Mutating a minibinder against a Meiothermus antitoxin

The target was a type II toxin-antitoxin system prevent-host-death family antitoxin from Meiothermus.

Target sequence: MKALDLERDLVPVSEFRSHAAALLRRVQEGSRIVLTQNGRAAGVLLSVRDYKEMELRLMELENAVRSLIEARKGQLMDKEEALQQIDQEVERAYPNSSGRSSAD

Starting binder sequence: MEEELREALEELIRALKEIAEKMPRRQKRRALELIRELERYARDLSEEGGEEIAQAILRFFRRFRPFKDDEDYEVLRRKLRRLKEALR

Predicted complex (target, then binder):
Amino acid sequence: MKALDLERDLVPVSEFRSHAAALLRRVQEGSRIVLTQNGRAAGVLLSVRDYKEMELRLMELENAVRSLIEARKGQLMDKEEALQQIDQEVERAYPNSSGRSSAD
Amino acid sequence: MEEELREALEELIRALKEIAEKMPRRQKRRALELIRELERYARDLSEEGGEEIAQAILRFFRRFRPFKDDEDYEVLRRKLRRLKEALR
């Protein structure tokens, strides 16, 4: 969706009534139209496709953030596993402390 | 690896600031408040800080939808991808 152009994309409702087809064509090309009434912003026109695209973008970015949470958890689990391996190596260095028996 | 993660997070925060500068004054002020929260979490990247950072980013996305412009959306996607790579 194109960036909002404050000079061209603010349109009075009366102009929309007069030129709906041309304005809808601009919307279909990716413009946003801000409809004004009495000099105030009253609504926003965007294509159905751009509306759906906005919802999809939110969903995709949210999924990416959740994936980061899961990746961070896995990274921390790997660190914990590495520390457990160090503890096991210390136990091997002091055999009487581990209680393990060696097979001959 | 924590250094790479911090750098990637700082890049995302910088991108959010640039987008926030384009917002109307009231919305910009609110966006910058949440960005300061993100900055605090980024300074303390401990095991406990990761969930808080993620939740703050989600709140920012839902509240401000900083991906309406195609260029902004692509920037945010790239910064999130870099964050994921830093966590590998």
């Amino acid at each position: 969706m194109k960036a909002l152009d404050l000079e061209r994309d603010l349109v009075p409702v009366s102009e929309f009534r007069s030129h709906a087809a041309a304005l809808l064509r601009r919307v279909q090309e990716g413009s946003r139209i801000v409809l004004t009434q009495n000099g105030r912003a009253a609504g926003v026109l965007l294509s159905v496709r751009d509306y759906k695209e906005m919802e999809l973008r939110l969903m995709e970015l949210e999924n990416a953030v959740r994936s980061l949470i899961e990746a961070r958890k896995g990274q921390l689990m790997d660190k914990e596993e590495a520390l457990q391996q160090i503890d096991q190596e210390v136990e091997r260095a002091y055999p009487n402390s581990s209680g393990r028996s060696s097979a001959d | 690896m924590e250094e790479e993660l911090r750098e990637a997070l700082e890049e995302l925060i910088r991108a959010l600031k640039e987008i926030a500068e384009k917002m109307p004054r009231r919305q910009k002020r609110r966006a910058l408040e949440l960005i300061r929260e993100l900055e605090r979490y980024a300074r303390d990247l401990s095991e406990e800080g990761g969930e808080e950072i993620a939740q703050a980013i989600l709140r920012f996305f839902r509240r401000f939808r900083p991906f309406k412009d195609d260029e902004d959306y692509e920037v945010l996607r790239r910064k999130l991808r870099r964050l994921k790579e830093a966590l590998r």

All structures and binding changes described here were predicted by a computational model, and none was measured.

Step 1. Bearing L to K at position 45, D to E at position 70 and Y to F at position 73, the binder was predicted to bind far less strongly. No reliable pose emerged. Loop residue L45 had made no lasting contact, but in helix 4, D70 had hydrogen-bonded to target M1 and formed a salt bridge with target R57, while Y73 lay against target R57 and L61. Lengthening the acid may have strained that arrangement, though no mutation could be singled out.

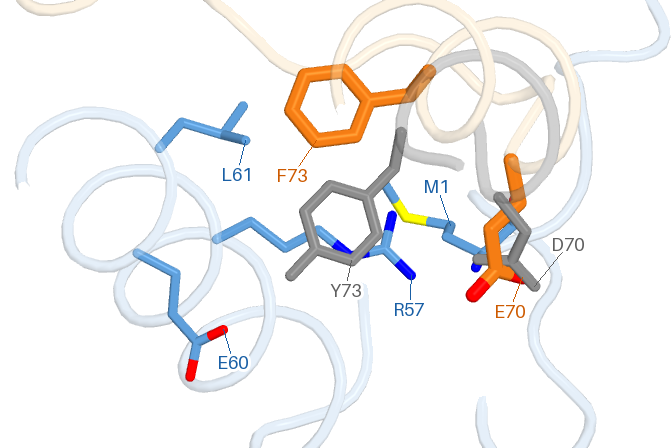
Y to F at position 73 and D to E at position 70, overlaid on the earlier pose near target M1, R57 and L61, with old side chains gray, new ones orange and target residues blue. Throughout, dashed lines are the polar contacts of just the one model drawn; only those that persist from model to model count as bonds in the text.

Step 2. The mutations E to R at position 2, F to D at position 61 and L to Y at position 83 were flagged for a possible large affinity loss. The model could not place this variant with confidence. In helix 1, E2 had paired with target R72 and K79, while F61 in helix 3 had covered target L61 and V65, and L83 in helix 4 had touched target L68. A reversed charge and an acid on a nonpolar surface were both plausible causes.

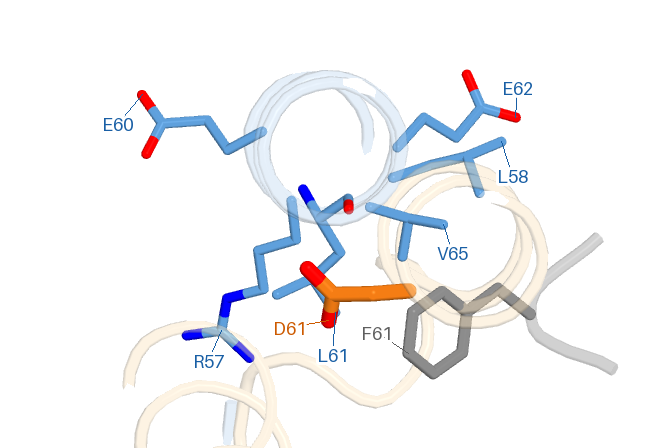
F to D at position 61, overlaid on the earlier pose near target L58, L61 and V65.

Step 3. The variant with L to A at position 45, R to L at position 62 and L to N at position 83 looked, in the prediction, like a far worse binder than the running best. Its pose was uncertain. Leucine could not supply the salt bridge from helix 3 residue R62 to target E62, and asparagine offered a polar group where L83 had met target L68. Either change may have contributed.

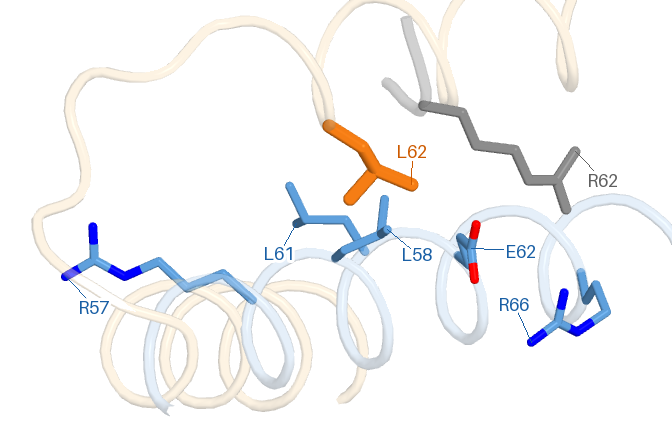
R to L at position 62, overlaid on the earlier pose near target L58, E62 and R66.

Step 4. Given L to F at position 87, the binder was expected to bind the target worse. At the end of helix 4, L87 had nestled against target L68, A71 and R72. F87 kept L68 and R72 but lost A71, suggesting that a flat ring fitted this spot less well than a branched aliphatic chain.

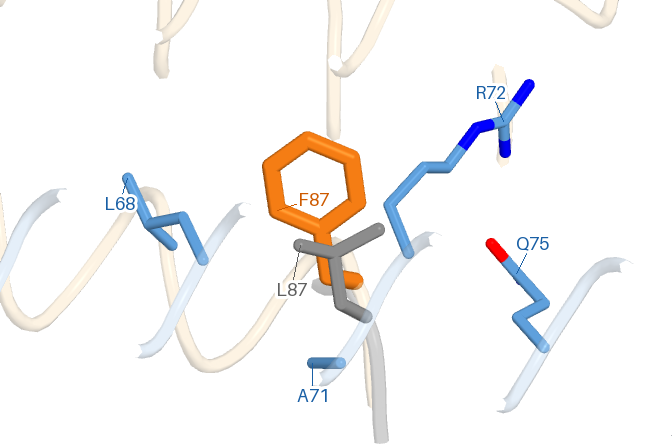
L to F at position 87, beside target L68, A71 and R72.

Step 5. With L to G at position 87, the complex was likely looser than with the running best. Lacking a side chain, G87 made no lasting contact. Binder K68 also let go of target M1 and R57, and binder K84 stopped leaning on target L68, although the backbone of binder L45 gained a hydrogen bond to target R72. With both a larger and a smaller residue faring worse, leucine seemed well matched to the site, and the starting design remained the running best.

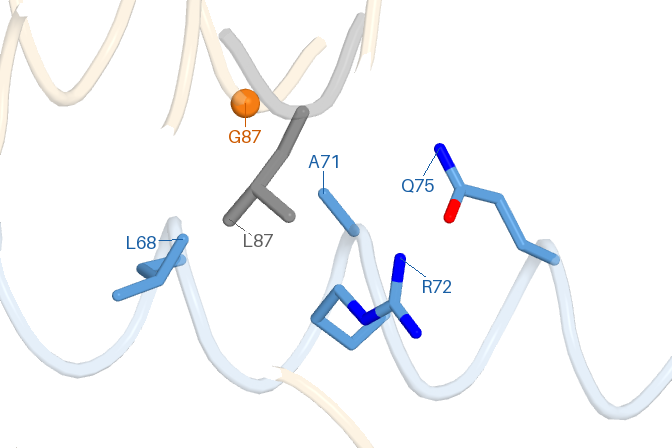
L to G at position 87, beside target L68, A71 and R72.

Step 6. Bearing L to I at position 45, the binder had roughly unchanged predicted binding strength. This loop position went from no persistent contact to a backbone hydrogen bond with target R72. That bond required no particular side chain and apparently added little, so the mutation was not kept.

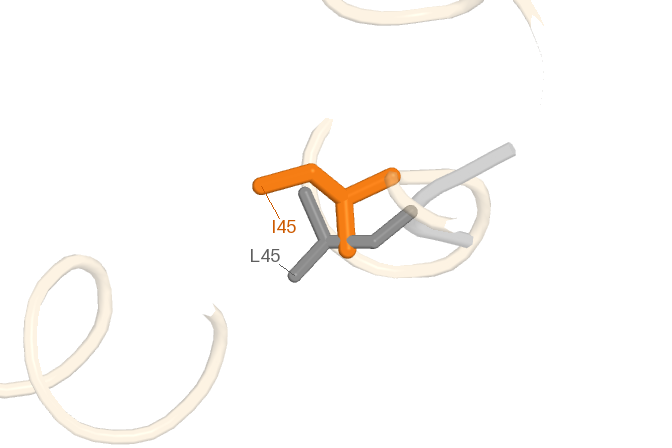
L to I at position 45, with no target residue near enough to be drawn.

Step 7. Together, E to A at position 47, L to M at position 80 and L to F at position 83 raised a flag for a possible large affinity loss. No dependable pose was found. E47 in helix 3 had touched target L76, while in helix 4, L80 had rested on target L61 and V65, and L83 on target L68. Both leucine replacements were still hydrophobic, so shape may have mattered, but their effects could not be separated from the change at position 47.

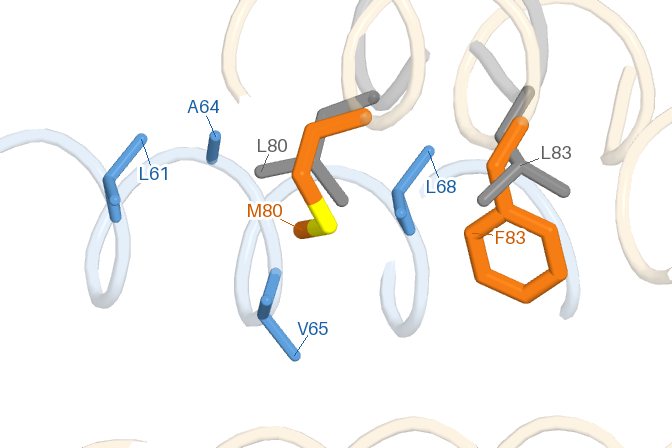
L to M at position 80 and L to F at position 83, overlaid on the earlier pose near target L61, V65 and L68.

Step 8. The variant with S to E at position 46, Y to D at position 73 and L to W at position 87 looked like a far worse binder in the model, which could not settle on a pose. Loop residue S46 had only grazed target R72. The other mutations removed the ring lying on target R57 and L61 and put a bulky one where phenylalanine had already fared poorly, giving likelier but unproven explanations.

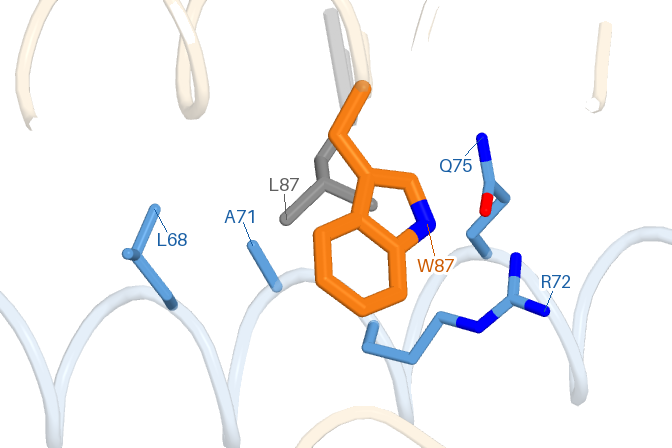
L to W at position 87, overlaid on the earlier pose near target L68, A71 and R72.

Step 9. Given E to M at position 47, the binder would likely bind about as before. Methionine kept the contact with target L76 and reached target M77. Binder L5 and L45 also engaged target R72, and binder E51 met target K73. The contacts did not explain why these additions brought no predicted benefit, and the starting design stayed in place.

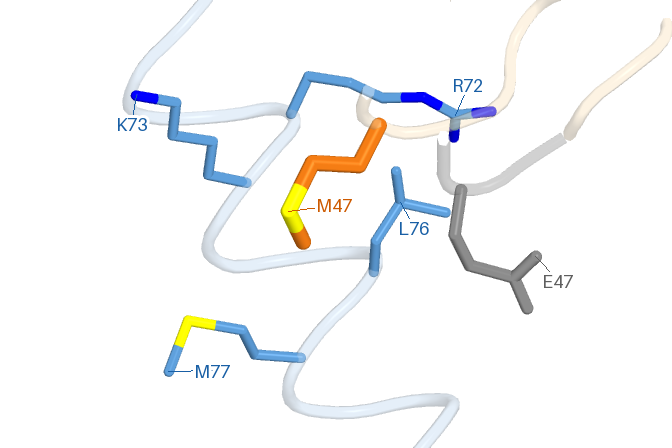
E to M at position 47, beside target K73, L76 and M77.

Step 10. With L to M at position 58, F to L at position 67 and K to L at position 68, the complex was likely tighter than with the running best. In helix 3, M58 touched target E62 and V65 just as leucine had. Binder F67 had lain on target R57, L58 and L61, and the loop residue K68 on target M1 and M54, each with a backbone hydrogen bond to target R57. Both new leucines instead bonded through their backbones to target R32.

Meanwhile, binder P24 settled onto target L4, L6 and L10. This new hydrophobic patch may have helped outweigh the losses, which included binder D69's salt bridge to target R32 and the contacts of binder E47 with target L76 and binder L80 with target L61. No single mutation could be credited, and all three were carried forward as the running best.

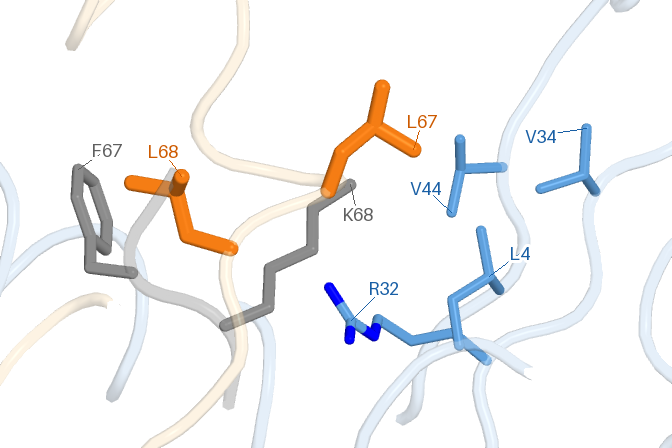
F to L at position 67 and K to L at position 68, with the old binder overlaid on the new pose near target L4, R32, V34 and V44.

Step 11. Bearing P to E at position 66, D to M at position 70 and L to W at position 87, the binder was computed to bind far less strongly. Its placement was unreliable. P66 in helix 3 had sat against target V44 and M54, with its backbone bonded to target R32. Glutamate brought charge to that nonpolar spot, methionine could not pair with target R57, and tryptophan again replaced the well-fitting L87. Any of these could have been responsible.

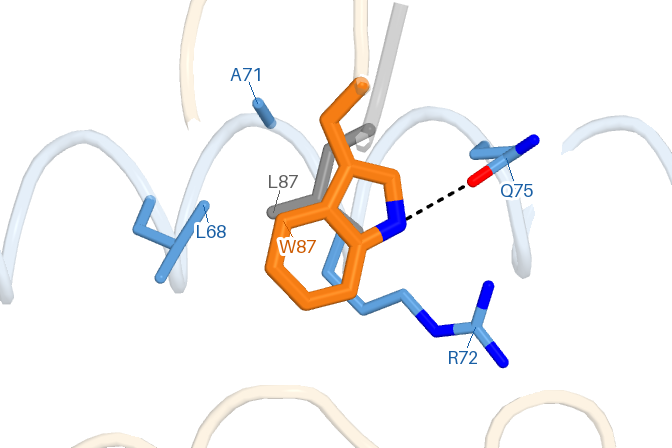
L to W at position 87, beside target L68, A71, R72 and Q75.

Step 12. The combination of L to F at position 5, E to K at position 47 and R to L at position 62 was flagged for a possible large drop in affinity. Again the model gave no trustworthy pose. L5 in helix 1 had touched target R72, and E47 now lay beside target K73, where another lysine might be repelled. As in step 3, the salt bridge to target E62 was no longer possible, but that change was never tested alone.

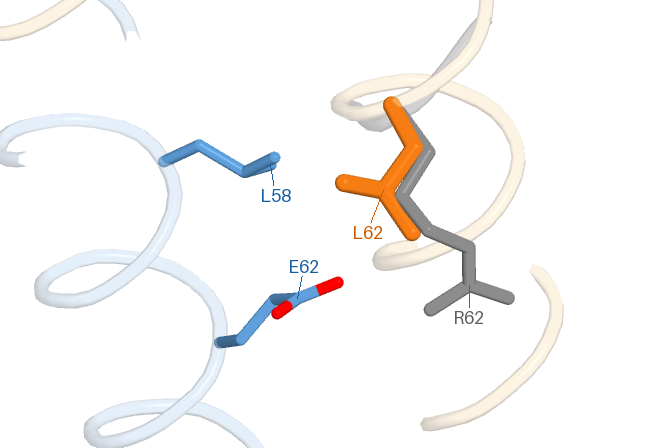
R to L at position 62, overlaid on the earlier pose near target L58 and E62.

Step 13. The variant with R to D at position 26 looked like a better binder than the running best in the prediction. In helix 2, R26 had pressed against target R40, bringing positive charges together. D26 touched target R40 and A41 and hydrogen-bonded to the backbone of A41. Binder Q27 also reached target A41, and binder E51 formed a salt bridge with target K73. Relief of the repulsion, along with the new hydrogen bond, probably explained the gain, and this variant became the running best.

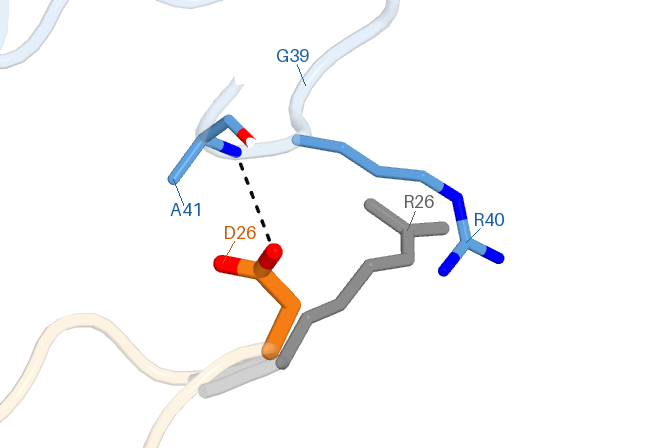
R to D at position 26, beside target G39, R40 and A41.

Step 14. Given L to Y at position 67, the binder was expected to bind much as it had. L67 had only brushed target L4, R32, V34 and V44. Tyrosine made firmer contact with target V44, and binder F61 picked up target V65. The position seemed to have room for a ring without rewarding one, and leucine was retained.

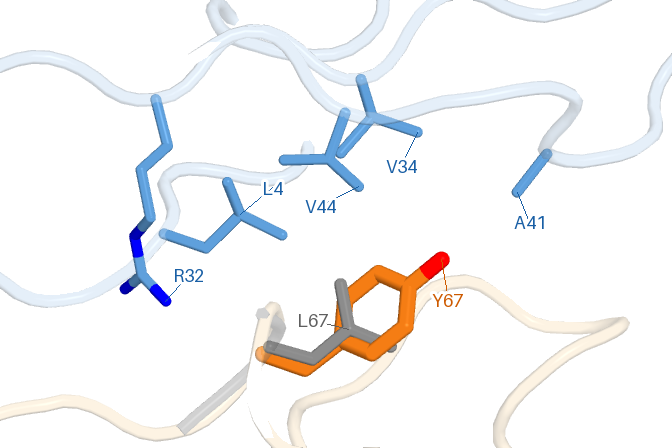
L to Y at position 67, beside target L4, R32, V34 and V44.

Step 15. With M to I at position 58, L to D at position 67 and L to R at position 80, the complex was likely far looser, and its geometry could not be predicted reliably. M58 had rested on target E62 and V65, and L80 on target L61, A64 and V65. Placing charges at positions 67 and 80, both facing largely nonpolar surroundings, may have been costly, although a contribution from isoleucine could not be excluded.

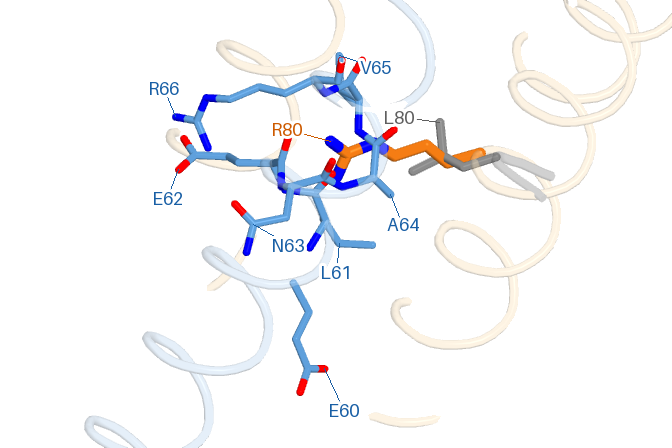
L to R at position 80, overlaid on the earlier pose near target L61, A64 and V65.

Step 16. Bearing E to K at position 47, L to D at position 68 and L to I at position 76, the binder was predicted to bind far less strongly. The pose shifted. Position 47 moved from target K73 to target L76, binder D68 traded a backbone bond to target R32 for a salt bridge and touched target M54, and I76 in helix 4 lost leucine's contact with target L61.

Binder L5, I57 and M58 found new contacts along the target helix, but binder P24 left target L6 and L10, and binder D26 left target R40. The additions apparently could not make up for loosening the patches gained in steps 10 and 13.

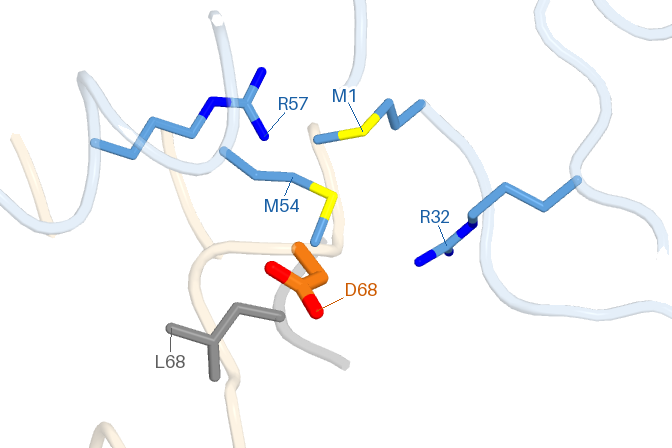
L to D at position 68, beside target M1, R32, M54 and R57.

Step 17. On its own, Y to F at position 73 was flagged as probably making little difference to affinity. The ring still lay on target R57 and L61, although binder E47 lost touch with target K73. The hydroxyl therefore seemed dispensable, which pointed to the other mutations in step 1, with the caveat that the background had since changed. Tyrosine was kept.

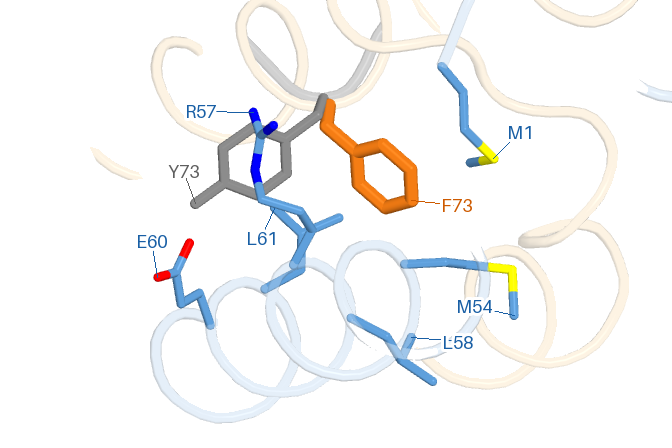
Y to F at position 73, beside target R57, L58 and L61.

The best design overall was the one from step 13, which had a confidently modelled interface and was predicted to bind far better than the start. It carried R to D at position 26, L to M at position 58, F to L at position 67 and K to L at position 68.

Final binder sequence: MEEELREALEELIRALKEIAEKMPRDQKRRALELIRELERYARDLSEEGGEEIAQAIMRFFRRFRPLLDDEDYEVLRRKLRRLKEALR

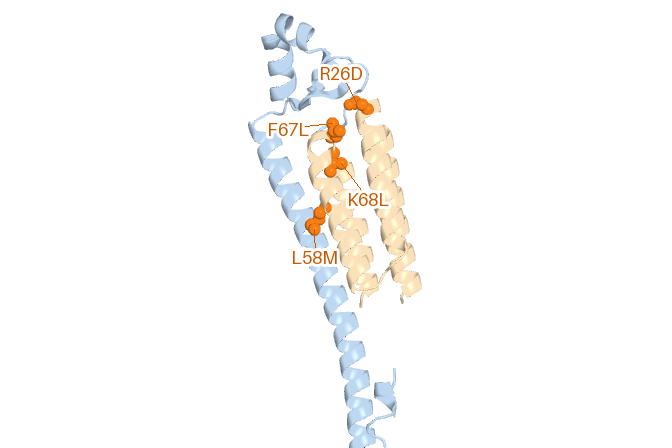
The whole final complex, with the target pale blue, the binder pale orange and the side chains that differ from the start as orange spheres.

For this target, the predictions favored a hydrophobic face along the helix bearing target L61, V65, L68 and I69, supplied by binder A54, M58, F61, L76, L80, L83 and L87. Position 87 did best with leucine, and position 73 accepted either aromatic ring tried. The favored design also set binder P24 against target L4, L6 and L10, and binder P66 against target V44 and M54.

Around that face, the predictions favored complementary charges, most clearly a short acid at binder position 26 near target R40. The best design also paired binder E2, E51 and D70 with target R72, K73 and R57, and binder R62 and R65 with target E62 and E55, though these pairs were not tested individually. Extra contacts at binder positions 45, 47 and 67 earned little. The predictions argued against arginine at position 26 and against a ring or glycine at position 87. Less certainly, because the evidence came from combined mutations, they also argued against charges on the hydrophobic face and the removal of existing salt bridges.